The target is bacterial dihydrofolate reductase.

Target sequence: MIRSMIAAMGKNRVIGQNNQMMWHLPLEYKYFKETTMGHCLIMGRKNYEAQGRLLPGRTNIIVTRKKDFEVDGAIIVHSIEEGLEVARGHQETEVFIIGGGEIYRQSLDLVDRIYLTEVDFEQEGDVYFPNFDESLFEKKELMHQGVSEKNKLAWTAYLYKRI

Starting nanobody, numbered sequentially along the chain: QVQLVESGGGSVQAGGSLRLSCAASGSTISTYVMGWYRQAPGKQRELVAAIDSEGITNYADFVKGRFTISRDNAKNTVYLQMNSLKPEDTAVYYCKAILPGGSSGYVAVSYWGQGTQVTVSS

The two are predicted to dock like this:
Amino acid sequence: MIRSMIAAMGKNRVIGQNNQMMWHLPLEYKYFKETTMGHCLIMGRKNYEAQGRLLPGRTNIIVTRKKDFEVDGAIIVHSIEEGLEVARGHQETEVFIIGGGEIYRQSLDLVDRIYLTEVDFEQEGDVYFPNFDESLFEKKELMHQGVSEKNKLAWTAYLYKRI
Amino acid sequence: QVQLVESGGGSVQAGGSLRLSCAASGSTISTYVMGWYRQAPGKQRELVAAIDSEGITNYADFVKGRFTISRDNAKNTVYLQMNSLKPEDTAVYYCKAILPGGSSGYVAVSYWGQGTQVTVSS
Repeated sequence: MIRSMIAAMGKNRVIGQNNQMMWHLPLEYKYFKETTMGHCLIMGRKNYEAQGRLLPGRTNIIVTRKKDFEVDGAIIVHSIEEGLEVARGHQETEVFIIGGGEIYRQSLDLVDRIYLTEVDFEQEGDVYFPNFDESLFEKKELMHQGVSEKNKLAWTAYLYKRI
Repeated sequence: QVQLVESGGGSVQAGGSLRLSCAASGSTISTYVMGWYRQAPGKQRELVAAIDSEGITNYADFVKGRFTISRDNAKNTVYLQMNSLKPEDTAVYYCKAILPGGSSGYVAVSYWGQGTQVTVSS
């Protein structure tokens, strides 16, 4: 089973403020959906609460310390490692860790791949994508979208594969 | 800014039907994920149904095929058709508009309606 992270960040590595993303990029959202469709997703409880719903067509696995937390149609786990074992039990080929910031930080040493979108955006927030040693990965550009009517900020999606 | 106004709530006997409407103003909702949520007294607000900009839907398990969410982007409106209503469906129903942000699972912005009361009597 391939263990992957997927995230988008600004030039200063910002990913959010007050549990919200600081941009709206419909084509980057479409890329996220297409990349993750049919797969298991591992997310933090705060990230789930910000979404306000389960992500359709994917197995939603929510990481929380709360022992009495339940969401109809989701799988509740108490560690990232437990979430990975649930994904194995579903015969998953590639599981995606989708955040937020604390979940990304805990996952860096566990993942084989990092799907990382760099957005042409630079403002301060309260959540940042963790620094990592890029020399441990081969970097490949997957997609680039320039500024357009539907996408007000340029972005580039990269794939980092652990060597 | 998006403003959401729900309508179509009311009282109905068990087994009856209601159609909720959520009219949006201030911006078009064509790129939004639209959702219906409900809150019964003393309970947390919970998802009922959602529909994305491409028309893909998802439902809470308790719906069990009784409810249908739809959108009419030309009218800037979202609907919830509720059939085979049960007393446990009694709640305030809220419309939510969610503007997706992209990767990382966060949203860019969201808006709530004021809610409409649905009461189902035995």

All structures here are computed, and every change in binding reflects how a prediction rates that variant's interface, not a measurement.

Problem: The binder's Leu99, in the CDR3 loop, rests against target His24. What does the substitution p.Leu99Thr do?

Solution: Predicted affinity holds steady, and the starting design remains the reference. Thr99 still meets His24, while binder Thr31 replaces the Pro100 backbone in hydrogen bonding to that histidine. A smaller, polar side chain seems to serve as well as leucine.

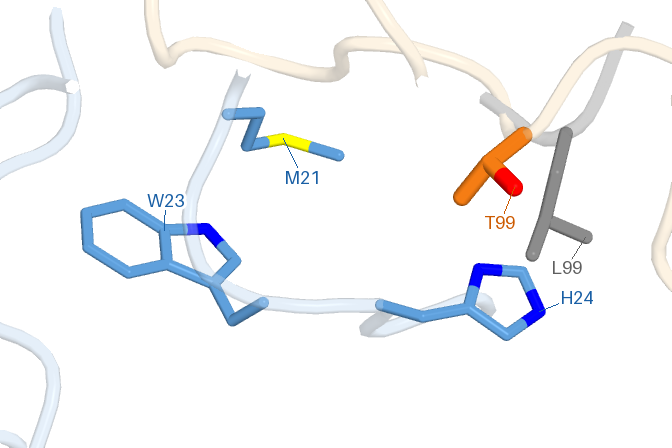
p.Leu99Thr beside target Met21, Trp23 and His24, with the old side chain gray, the new one orange and target residues blue. Each close-up shows one of several predicted models, with close polar atoms joined by dashes; the discussion ignores those that don't recur across predictions.

Problem: Tyr106 in CDR3 lies against target Asn19, Gln20, Met21, Asn47 and Gly100. How does p.Tyr106Ser fare?

Solution: There is little change in predicted binding, so the reference stays. Ser106 only grazes target Ile15, Asn47 and Gly100, while binder Glu54 gains a salt bridge to target Lys30. The ring may contribute little, or gains elsewhere may offset its loss.

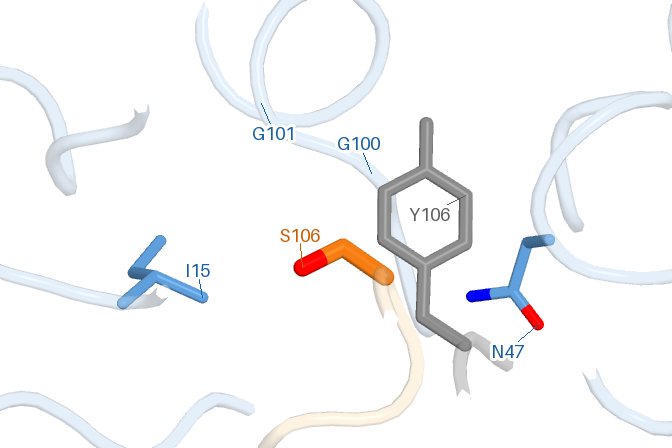
p.Tyr106Ser near target Ile15, Asn47 and Gly100, with the old binder laid onto the new pose.

Problem: Ile56 in CDR2 makes no stable contact, while Tyr106 lies across the target's Met21 and Asn47 patch. What follows from p.Ile56Leu with p.Tyr106Arg?

Solution: Predicted affinity rises, and this pair becomes the reference. Leu56 settles against target Met37 and Pro56. Arg106 hydrogen bonds to the backbone of target Ile15 and lies along Met21, Asn47 and Ala50. Leucine's branching probably suits the nonpolar patch, and arginine combines reach with a hydrogen-bonding tip, but neither substitution can be credited alone.

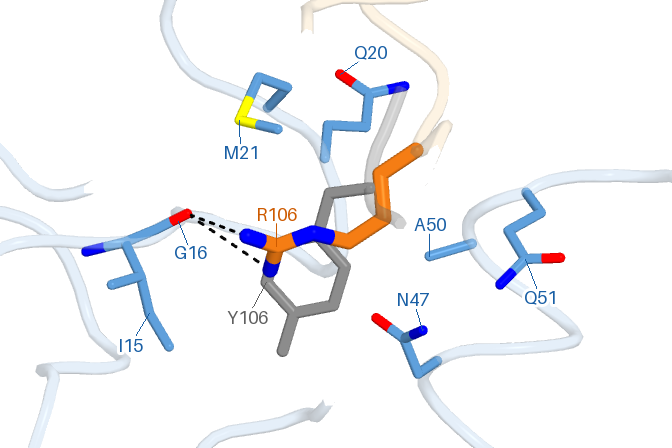
p.Tyr106Arg among target Ile15, Met21, Asn47 and Ala50.

Problem: In CDR3, Pro100 touches target Tyr29 and hydrogen bonds through its backbone to His24. Gly105 brushes target Tyr29, Phe32, Gln51 and Arg53. What about p.Pro100Gln with p.Gly105Tyr?

Solution: The round leaves predicted affinity about level, and neither substitution is kept. Gln100 retains the Tyr29 contact without the His24 bond, and Tyr105 hardly reaches target Asn47. The added bulk appears to find little to grip.

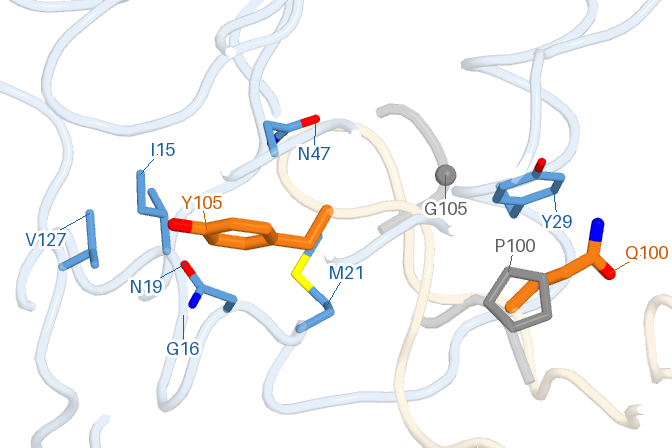
p.Pro100Gln and p.Gly105Tyr with target Met21, Tyr29 and Asn47, the old binder laid onto the new pose.

Problem: Gly102 in CDR3 sits in light contact with target Met21, Leu25, Glu28, Tyr29 and Phe32. What is the effect of p.Gly102Pro?

Solution: This substitution is predicted to weaken binding sharply and is dropped. No reliable complex emerges, leaving no contacts to inspect. The loop may need glycine's small size or backbone freedom here, and proline removes both.

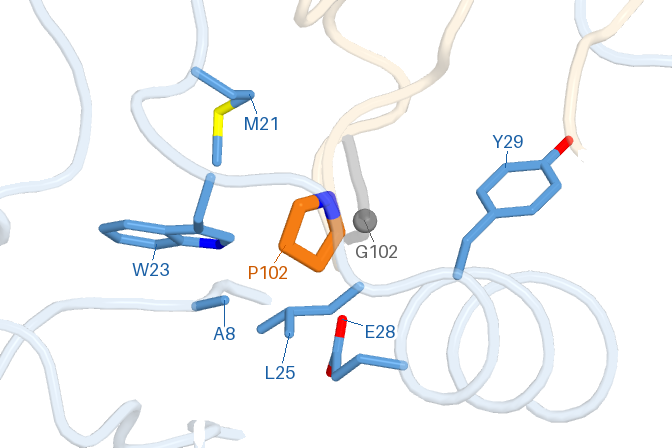
p.Gly102Pro amid target Met21, Leu25, Glu28 and Tyr29.

Problem: Ser103 in CDR3 nestles against target Ala7 and Phe32, hydrogen bonding to Glu28 through both backbone and side chain. What happens with p.Ser103Ala?

Solution: Predicted affinity falls, and serine stays. Ala103 keeps the packing and the backbone bond, and also touches target Ala8, but it has no hydroxyl to offer Glu28. Losing that partner for the carboxylate is the likely cost.

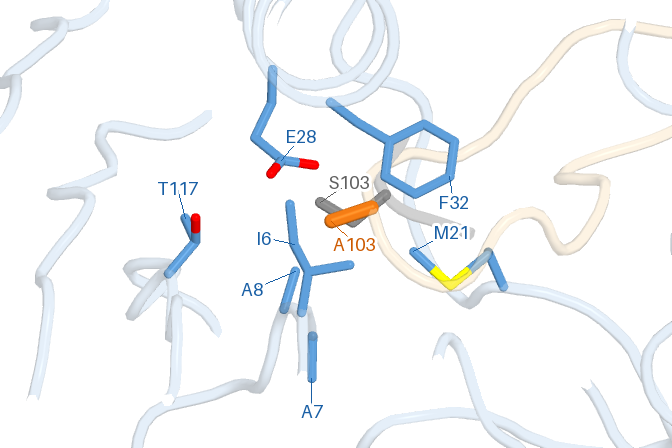
p.Ser103Ala beside target Ala7, Ala8, Glu28 and Phe32.

Problem: Pro100 contacts target His24 and Tyr29, and Ala108, also in CDR3, skims target Gln20, Met21, Trp23 and His24. How does the binder respond to p.Pro100Trp with p.Ala108Phe?

Solution: Predicted affinity drops steeply, and the reference is unchanged. The binder cannot be placed with confidence. The large rings may crowd the loop out of its site, though this round cannot assign the blame to either.

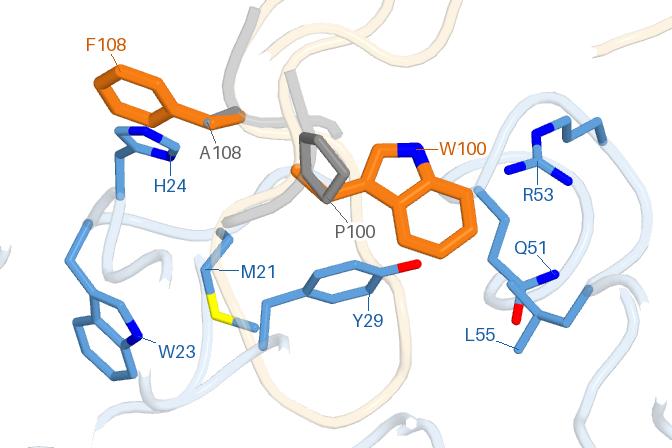
p.Pro100Trp and p.Ala108Phe near target Met21, Trp23, His24 and Tyr29.

Problem: Leu56 leans on target Met37 and Pro56, and Gly102 lies close to target Leu25 and Glu28. What comes of p.Leu56His with p.Gly102Ser?

Solution: The pair is predicted to weaken binding greatly and is discarded. Its binding position is uncertain. Histidine may suit the nonpolar patch poorly, and serine may disturb the loop at 102, but their effects are not separated.

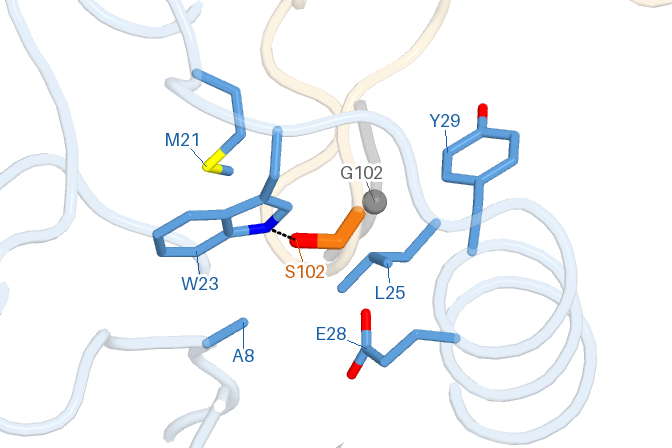
p.Gly102Ser surrounded by target Met21, Trp23, Leu25 and Glu28.

Problem: Leu56 covers target Met37 and Pro56, while Ser103 bonds to target Glu28. What results from p.Leu56Phe with p.Ser103Gly?

Solution: A large fall in predicted affinity leaves the reference in place. No trustworthy arrangement is found. Glycine removes the hydroxyl and may loosen the loop, while phenylalanine could fit badly in CDR2.

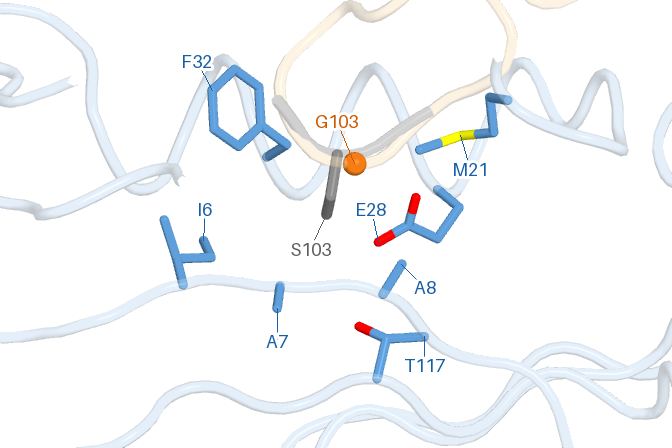
p.Ser103Gly next to target Ala7, Glu28 and Phe32.

Problem: With Ser103 intact and Leu56 against target Met37 and Pro56, what does p.Leu56Phe do alone?

Solution: It is predicted to weaken binding, though less than the pair did, and leucine is retained. Phe56 makes no lasting target contact, suggesting that shape matters here as well as hydrophobicity. The comparison also implies that Gly103 adds to the previous round's loss.

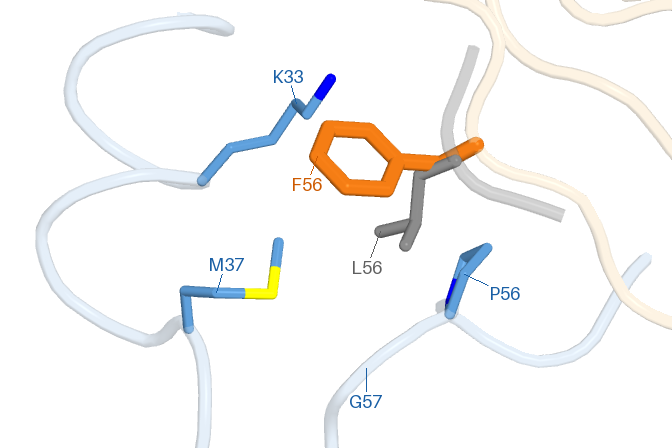
p.Leu56Phe near target Lys33, Met37 and Pro56.

Problem: Ser104 in CDR3 hydrogen bonds through its backbone to target Gln51. How does p.Ser104Tyr turn out?

Solution: Predicted affinity falls a long way, so the substitution is set aside. The prediction yields no dependable complex. One plausible reading is that a bulky ring cannot be accommodated while the rest of CDR3 keeps its place.

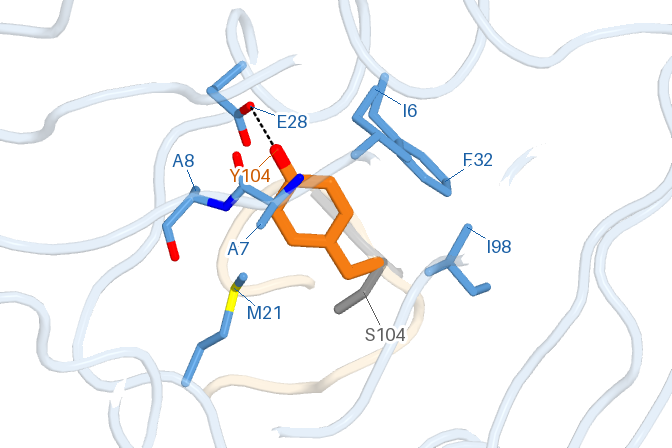
p.Ser104Tyr with target Ala7, Met21, Phe32 and Ile98.

Problem: Leu99 still rests on target His24. What changes with p.Leu99Lys?

Solution: Predicted affinity rises markedly, making this the new reference. Lys99 keeps the His24 contact, and binder Thr31 now bonds to His24 and touches target Pro26, while binder Leu56 loses target Met37. Lysine's flexible chain may lie well along the histidine. However, the same Thr31 contacts appear in earlier rounds without benefit, so the contacts do not explain the size of the gain.

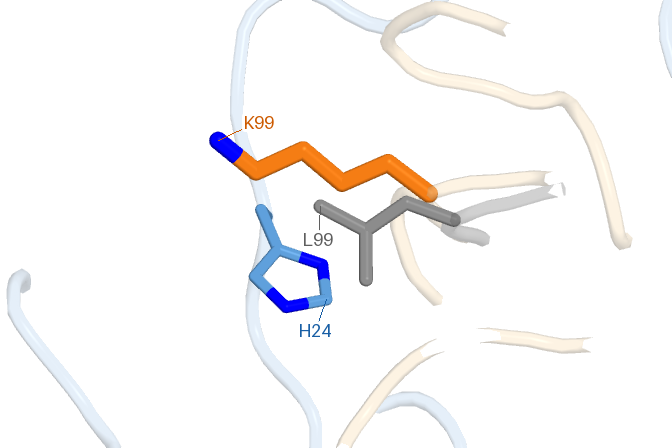
p.Leu99Lys against target His24.

Problem: Ile98 in CDR3 makes only glancing contact with target Gln51, Gly52 and Arg53. What is the outcome of p.Ile98Asp?

Solution: The substitution is predicted to strengthen binding and joins the reference. Asp98 has no persistent target contact, and binder Val107 stops touching target Gln51. Attraction to nearby target Arg53 could help, but this model shows no salt bridge, so the reason remains uncertain.

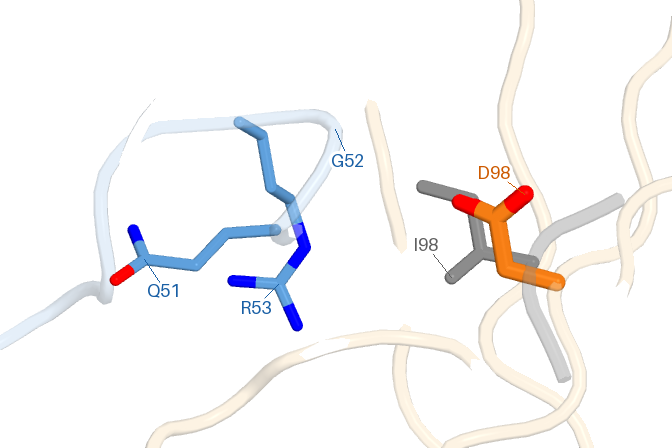
p.Ile98Asp near target Gln51, Gly52 and Arg53.

Problem: Lys99 lies along target His24. How does p.Lys99His compare?

Solution: Predicted affinity falls heavily, and lysine stays. His99 still touches His24, but binder Thr31 loses its hydrogen bond to that residue and Pro100 its packing against it. Since leucine, threonine, lysine and histidine all make the contact, lysine's advantage may come from its charge or from how it lets its neighbours settle.

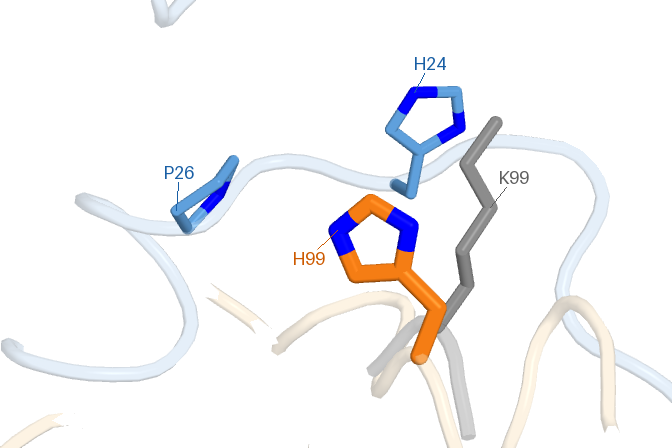
p.Lys99His beside target His24 and Pro26.

Problem: Gly102 lightly touches the target around Leu25 and Glu28, and the Ser104 backbone now bonds to target Asn47. What do p.Gly102Ser and p.Ser104Phe do together?

Solution: They are predicted to weaken binding substantially, and neither is carried forward. Ser102 bonds to target Trp23, Phe104 presses against target Ile15, Met21 and Ile98, and binder Asp98 forms a salt bridge with target Arg53. Yet binder Arg106 loses its bond to target Ile15, and Val107 its backbone bond to target Ala50. The new contacts appear to come at the expense of the loop's existing anchors, although neither substitution is isolated.

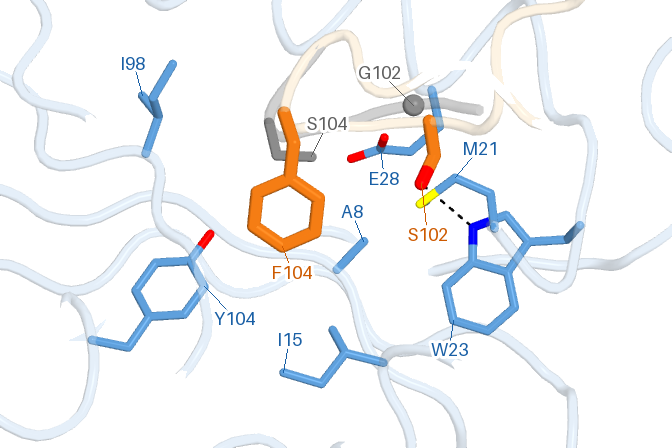
p.Gly102Ser and p.Ser104Phe among target Ile15, Met21, Trp23, Glu28 and Ile98.

The best design overall carries p.Ile56Leu, p.Ile98Asp, p.Leu99Lys and p.Tyr106Arg. Its interface is modelled with confidence, and its predicted affinity is far above that of the start.

Final sequence: QVQLVESGGGSVQAGGSLRLSCAASGSTISTYVMGWYRQAPGKQRELVAAIDSEGLTNYADFVKGRFTISRDNAKNTVYLQMNSLKPEDTAVYYCKADKPGGSSGRVAVSYWGQGTQVTVSS

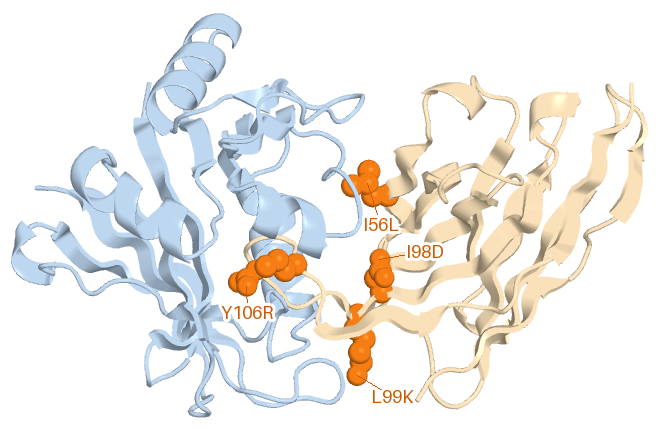
The whole final complex, with the target pale blue, the binder pale orange and side chains that differ from the start as orange spheres.

Against this target, the predictions favor a CDR3 with small residues at its tip: Gly102, Ser103 with its hydroxyl on target Glu28, and Ser104. Backbone hydrogen bonds from binder Pro100, Gly101 and Val107 help seat the loop. On its flanks, the predictions favor Lys99 against target His24 and Asp98 near target Arg53. Arg106, reaching the backbone of target Ile15, is favored together with Leu56 on target Pro56. Binder Asp52 and Glu54 form salt bridges with target Lys33, and Glu54 also with Lys30, though no round tests them.

The predictions argue against proline at binder position 102, loss of the hydroxyl at 103, histidine at 99, phenylalanine at 56 and tyrosine at 104. Serine at 102, histidine at 56 and large rings at 100, 104 and 108 also appear in unfavorable pairs. Extra contacts seem to offer little when they disturb the loop's existing hydrogen bonds.